Fitting a minibinder to an HK97 gp10 family phage protein

The site on this HK97 gp10 family phage protein, from a Thermoprotei archaeon, poses a problem of mixed chemistry. Greasy side chains lie beside acidic ones and exposed backbone, so a binder has to cover the nonpolar patches while compensating the polar groups for any water it displaces. Here a script edits a 90-residue minibinder, and each design is compared with the parent sequence, the best one so far. Every structure and binding effect described is computed, and none is measured.

The target sequence: MIKLYRKLGRIALKEFSDIVVDVEYREDRLRIHIVDGSFLDVWFSLTIKGKYAYHWERRFINGTVYRWDNARHEKWRSIGTYPHHFHEGTREKVKPFYAAKSPEDNFRKVLKYIRNYLSSRK

The starting binder: NPDIDRAHRELKRRSTLRLKLAVSEYEGRTYYALFAVPADSDGAADEDSPNTEGWTQVMAYEDPRLLYRALQRLIESGGPLIEPLLRAAQ

Backbone model:
């Protein structure tokens, strides 16, 4: 698991240096520090193969949180990508998440979302 | 911190926005933050005061070293301008 977190940290620093300020290898997760002060926590289960969570924390900035995960909650069975799902801005706003086959590509998808969000002209 | 102050002054020279450094709090935690408003804003408190009324927080870090690094990234990269961060914070 630590080899995967180190690989993802290198991807963040090399491929997303425009939005990534630093990476932090915590005991149980990878934390990506974002240029606006938000952070992305990346977690992979040690006990349940393939279980993951990507948590983008923005509550102290503007009250929002974004989360991509595959936790098997009955409430989300109607999502076409179940068990994969995406909480967009609040826990209650849930959309499909078309997960890639590799954790590296999922991680890139998540960071591309964050990059687009922070660079969007609205 | 003189390094943060210097980076802040550099960003002020490059930006068309008014910028302010201040401390903010959220759920009992203290953040070192950059605030911004459009140059033509009338309702924002003075840049020189700790008052952030009328200002929008665009960056916030518990660790001031990370704030400094973020300020340097904005200066060095020519990357995301503070204006997109202002919009994303609203």
């Amino acid at each position: 698991m630590i080899k995967l977190y180190r690989k993802l940290g290198r991807i963040a620093l090399k491929e997303f240096s425009d939005i990534v300020v630093d990476v932090e290898y915590r005991e149980d997760r990878l934390r990506i520090h974002i240029v606006d002060g938000s952070f992305l926590d990346v977690w992979f289960s040690l006990t349940i193969k393939g279980k993951y969570a990507y948590h983008w924390e923005r509550r102290f900035i503007n009250g929002t949180v974004y989360r991509w995960d595959n936790a098997r909650h009955e409430k989300w069975r109607s999502i076409g990508t179940y068990p994969h799902h995406f909480h967009e801005g609040t826990r209650e706003k849930v959309k499909p998440f078309y997960a890639a086959k590799s954790p590296e590509d999922n991680f890139r998808k998540v960071l591309k979302y964050i990059r687009n969000y922070l660079s969007s002209r609205k | 911190n003189p390094d943060i102050d210097r980076a802040h002054r550099e960003l002020k020279r490059r930006s068309t926005l008014r910028l302010k450094l201040a401390v903010s709090e959220y759920e009992g935690r203290t953040y070192y933050a950059l605030f911004a408003v459009p140059a033509d804003s009338d309702g924002a408190a003075d840049e020189d005061s700790p008052n952030t009324e009328g200002w929008t927080q665009v960056m916030a870090y518990e660790d001031p070293r990370l704030l400094y690094r973020a300020l340097q990234r904005l200066i060095e990269s020519g990357g995301p301008l503070i204006e997109p961060l202002l919009r994303a914070a609203q």

The binder approaches with its sheet and its second and third helices. The first design makes the edit R69E in the second helix, where the arginine forms a salt bridge with the target's D22. It is predicted to bind far worse. The glutamate only grazes the target's V21 and D22, and the binder's sheet loses some packing too. Replacing a charge pair with neighboring acids is the likely cost.

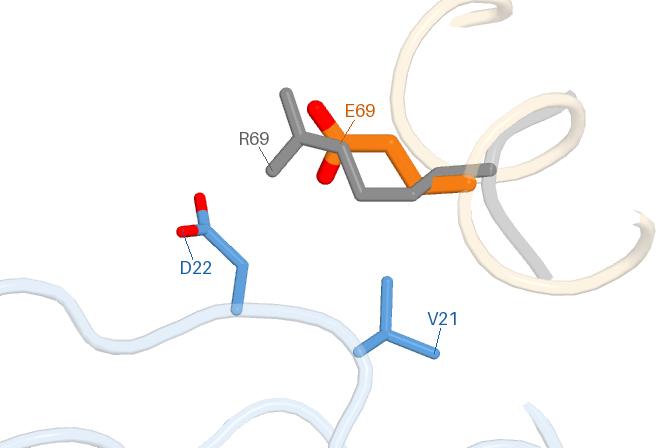
R69E beside the target's V21 and D22, with the old side chain in gray, the new one in orange and target residues in blue. Dashes in these pictures mark polar contacts in a single prediction; a bond that most other predictions lack is treated as absent in the text.

L66V shortens a leucine in the same helix that rests against the target's D22 and H33. The predicted effect is strongly negative. The model finds no reliable placement for the binder, so there are no new contacts to read. Valine has less reach and branches right next to the backbone, which may suit both the helix and this surface poorly.

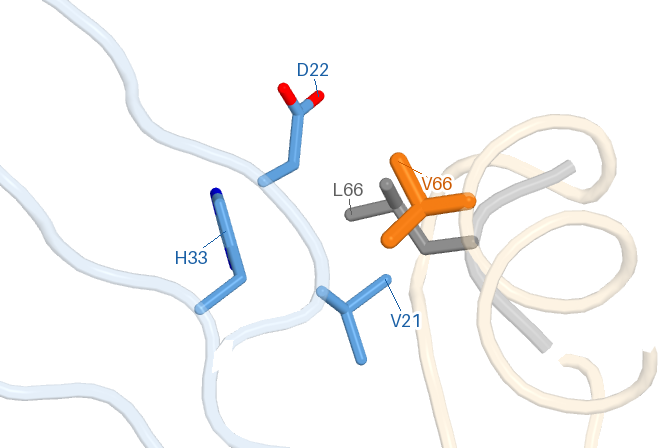
L66V with the target's V21, D22 and H33.

P84A/A88G alters the third helix. The binder's P84 lies against the target's S119, while A88 packs against the target's Y117 and L118 and hydrogen bonds through backbone to its R58 and N62. By the model, this design is much less likely to bind, and its pose is uncertain. Glycine removes a packing methyl and tends to loosen helices, but either edit could be responsible.

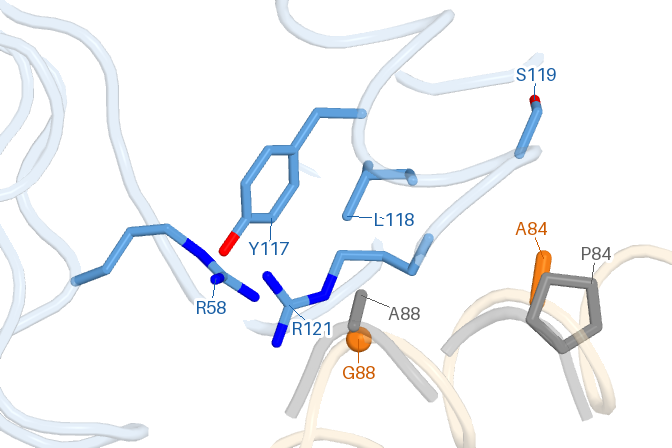
P84A/A88G near the target's R58, Y117, L118, S119 and R121.

In the binder's third strand, M59K replaces a methionine that lies against the target's D36. Predicted binding falls sharply, with no dependable pose. A lysine near an aspartate looks attractive on paper, but the position may need nonpolar packing, and stripping water from a charge is expensive.

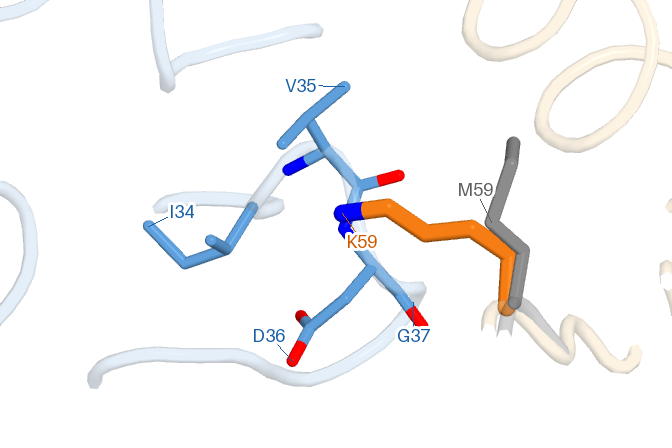
M59K laid onto the parent's pose, with the target's I34, V35, D36 and G37.

L66E puts an acid in place of the leucine touching the target's D22 and H33. This design is predicted to bind much worse. No convincing complex emerges, plausibly because leucine's fit is gone and a negative charge now faces D22.

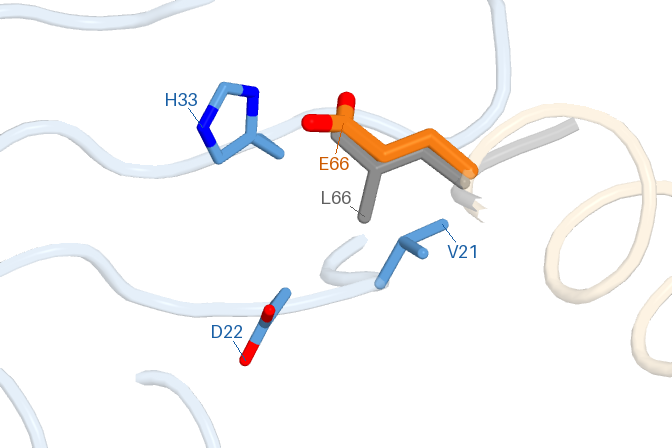
L66E laid onto the parent's pose, with the target's V21, D22 and H33.

Y61Q/P84S edits two separate patches. The binder's Y61, in the third strand, packs against the target's D36 and G37 and hydrogen bonds to the backbone of its I34, V35 and G37; P84 touches the target's S119. The predicted effect is about neutral, and the parent sequence stays. Glutamine keeps the bond to I34, and serine still meets S119. Neither original side chain seems indispensable, though one edit could be offsetting the other.

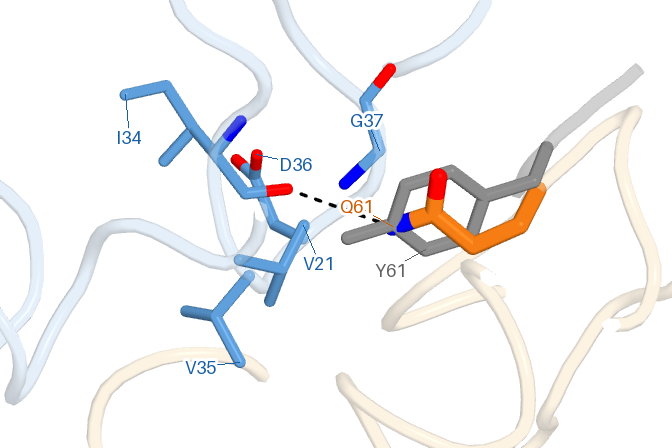
Y61Q with the target's V21, I34, V35, D36 and G37.

Y26F/P84D takes the hydroxyl off a first-strand tyrosine that leans on the target's R59 and F60, and replaces the proline next to the target's S119. The pair is predicted to bind far better and becomes the parent sequence. Phenylalanine keeps the ring's packing, while aspartate touches the target's S119 and S120 and hydrogen bonds to both the side chain and backbone of S120. A small acid suits such hydrogen bond donors, but the gain cannot be assigned to one edit.

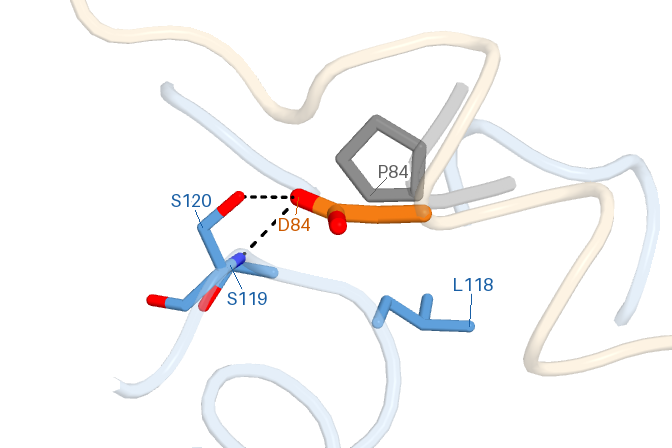
P84D with the target's L118, S119 and S120.

On this new parent comes R69Q/A70Q. The binder's R69 pairs with the target's D22 and bonds to the backbone of its V21, and A70 sits against the target's V35. The predicted effect is negative. Q70 still meets V35, but Q69 holds no lasting contact, and the binder's L66 comes away from D22 and H33. The missing salt bridge and the added bulk could both contribute.

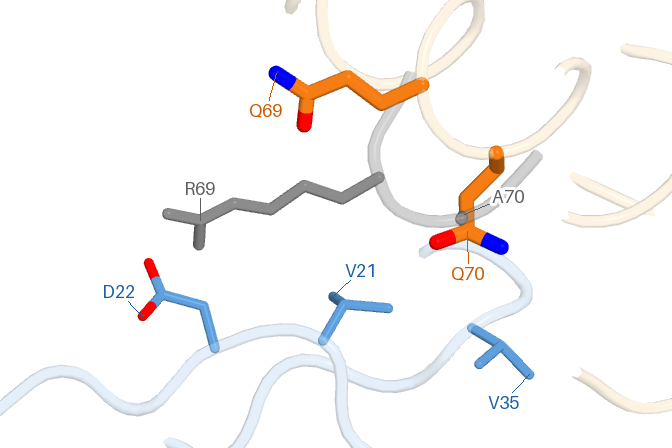
R69Q/A70Q with the target's V21, D22 and V35.

One helical turn along, R73E reverses the charge of an arginine that bonds to the backbone of the target's S17 and packs against its V35. The model makes binding far less likely and cannot place the binder with confidence. Glutamate cannot donate a hydrogen bond to a backbone carbonyl, and the target's nearby D18 may repel it.

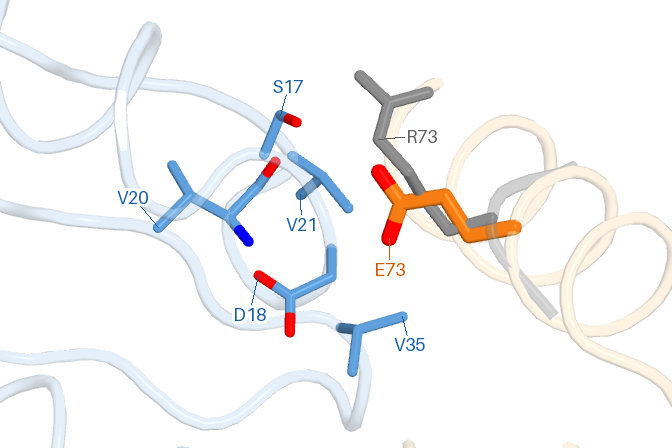
R73E laid onto the parent's pose, with the target's S17, D18, V20, V21 and V35.

A70H sets a ring where the alanine meets the target's V35. The predicted effect is large and negative. Histidine touches the target's V21 instead, while the binder's Y61 and L66 both lose contacts. The space probably cannot take the ring without disturbing its neighbors.

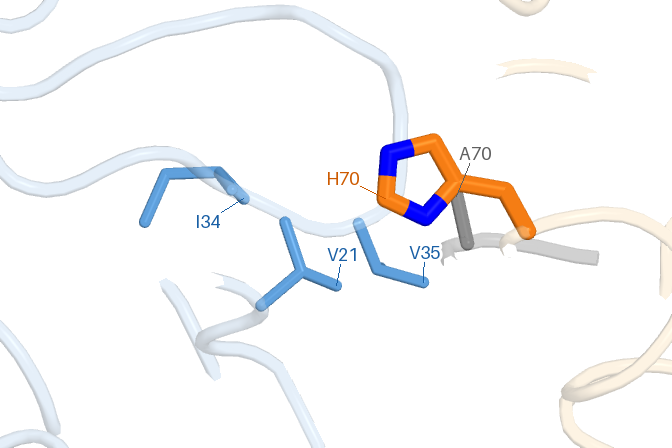
A70H with the target's V21, I34 and V35.

L66I swaps the leucine against the target's D22 and H33 for its isomer. It is predicted to bind far worse. Isoleucine keeps only H33, and the backbone hydrogen bond between the binder's A60 and the target's D36 disappears. With valine and glutamate also faring badly, leucine's particular shape seems to matter, beyond its greasiness.

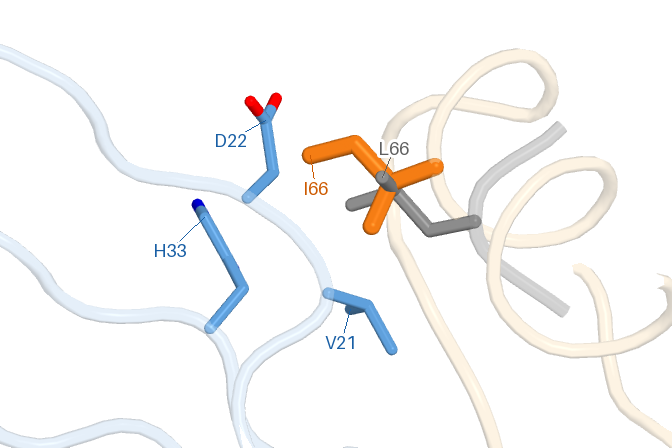
L66I with the target's V21, D22 and H33.

L74I makes the same swap farther along the second helix, at a leucine that in this parent only brushes the target's V35. The design is predicted to bind better, and the edit is carried forward. Isoleucine packs against V35, the binder's R73 regains a bond to the target's V20 backbone, and the binder's Q57 adds one to the target's I61 backbone. Branching nearer the backbone probably puts carbon where V35 can meet it.

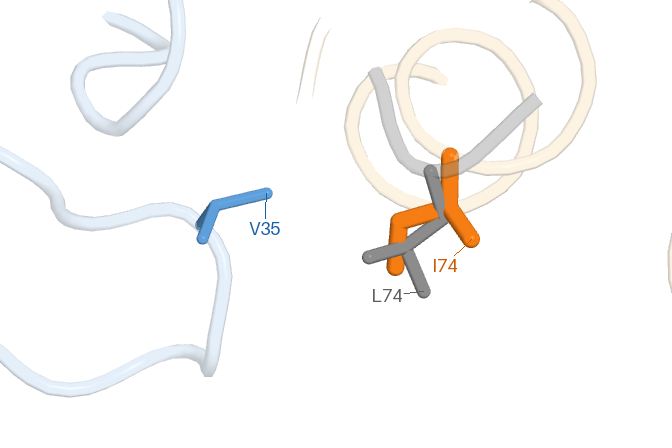
L74I with the target's V35.

F26M/D84W replaces the ring on the target's R59 and F60 along with the aspartate bonded to the target's S120. By the model, binding is much less likely. Methionine touches only F60 and tryptophan only S119, and the binder's Q57 and A60 lose their hydrogen bonds to target backbone. Losing the flat ring or crowding the serines could each explain it.

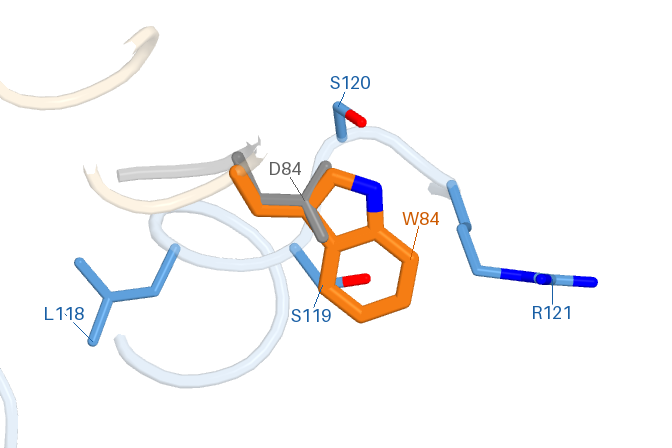
D84W with the target's L118, S119, S120 and R121.

R87K changes a third-helix arginine that just skims the target from Y117 to S120. Predicted binding is essentially unchanged, and the edit is not kept. Lysine makes no persistent contact, as might be expected of a like-charged swap at the rim of the interface.

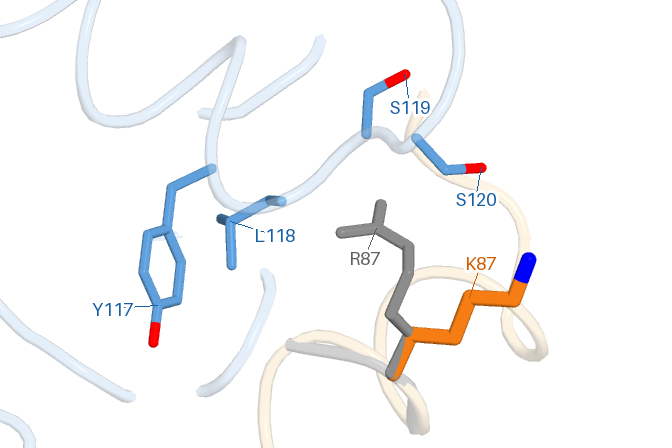
R87K near the target's Y117, L118, S119 and S120.

Y61F removes the hydroxyl from the tyrosine that now packs against the target's V21, V35, D36 and G37 and bonds to the backbone of its I34, V35 and G37. The predicted effect is positive, making this the parent sequence. Phenylalanine keeps the packing on V35, D36 and G37 with none of those hydrogen bonds. Perhaps they never repaid the cost of taking the hydroxyl out of water, though the contacts alone do not explain the gain.

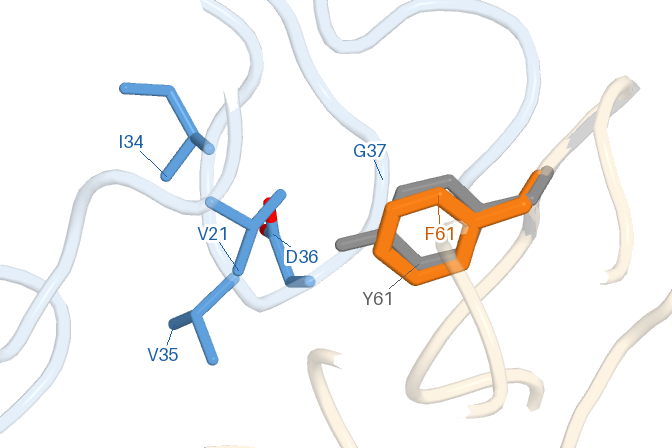
Y61F with the target's V21, I34, V35, D36 and G37.

A70I offers a larger nonpolar group in place of the alanine on the target's V35. This design is predicted to bind worse. Isoleucine touches V35, but the binder's I74 no longer does, and its L66 leaves the target's D22. As with glutamine and histidine, extra volume here seems to displace other contacts.

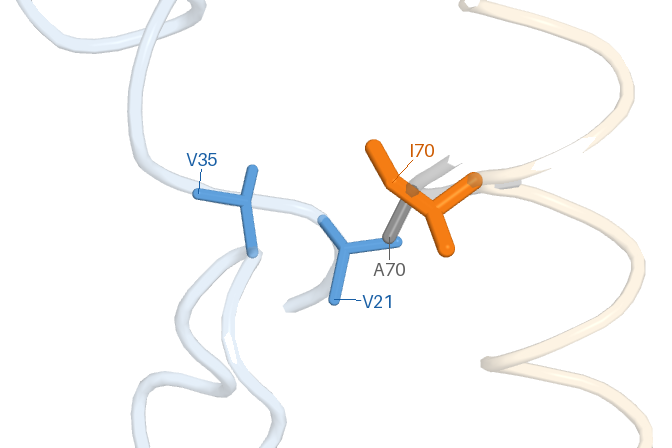
A70I with the target's V21 and V35.

The best design overall carries Y26F/Y61F/L74I/P84D. It has a confidently modelled interface and is predicted to bind far better than the start.

Its sequence: NPDIDRAHRELKRRSTLRLKLAVSEFEGRTYYALFAVPADSDGAADEDSPNTEGWTQVMAFEDPRLLYRALQRIIESGGPLIEDLLRAAQ

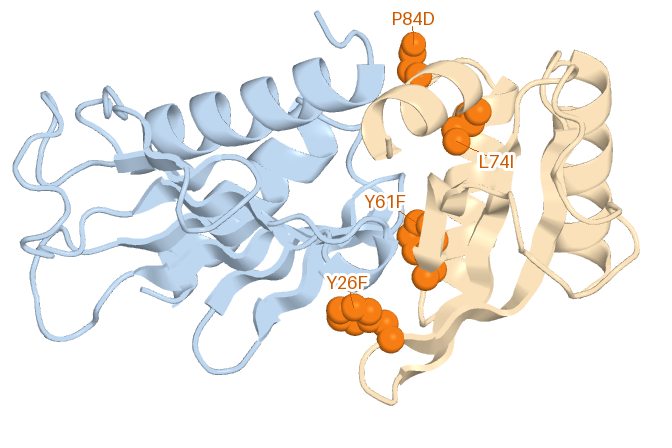
The final complex, with the target in pale blue, the binder in pale orange and the side chains that differ from the start as orange spheres.

The predictions favor close nonpolar packing around the target's V35 and D36, supplied by methionine at binder position 59, phenylalanine at 61, a small alanine at 70 and isoleucine at 74, with backbone pairing from A60. Toward the target's D22 and H33 they favor leucine at 66, while arginines at 69 and 73 serve D22 and the backbone near it. The target's F60 is covered by the binder's F26 and Y31, and its L118 by the binder's P80, L85 and A88. Aspartate at 84 belongs to the favored set, although it was only introduced together with F26 and its bonds to the target's S120 are absent from the final model. The edits to avoid, by these predictions, are acids at 66, 69 or 73, valine or isoleucine at 66, lysine at 59 and bulk at 70, along with the pairs P84A/A88G and F26M/D84W.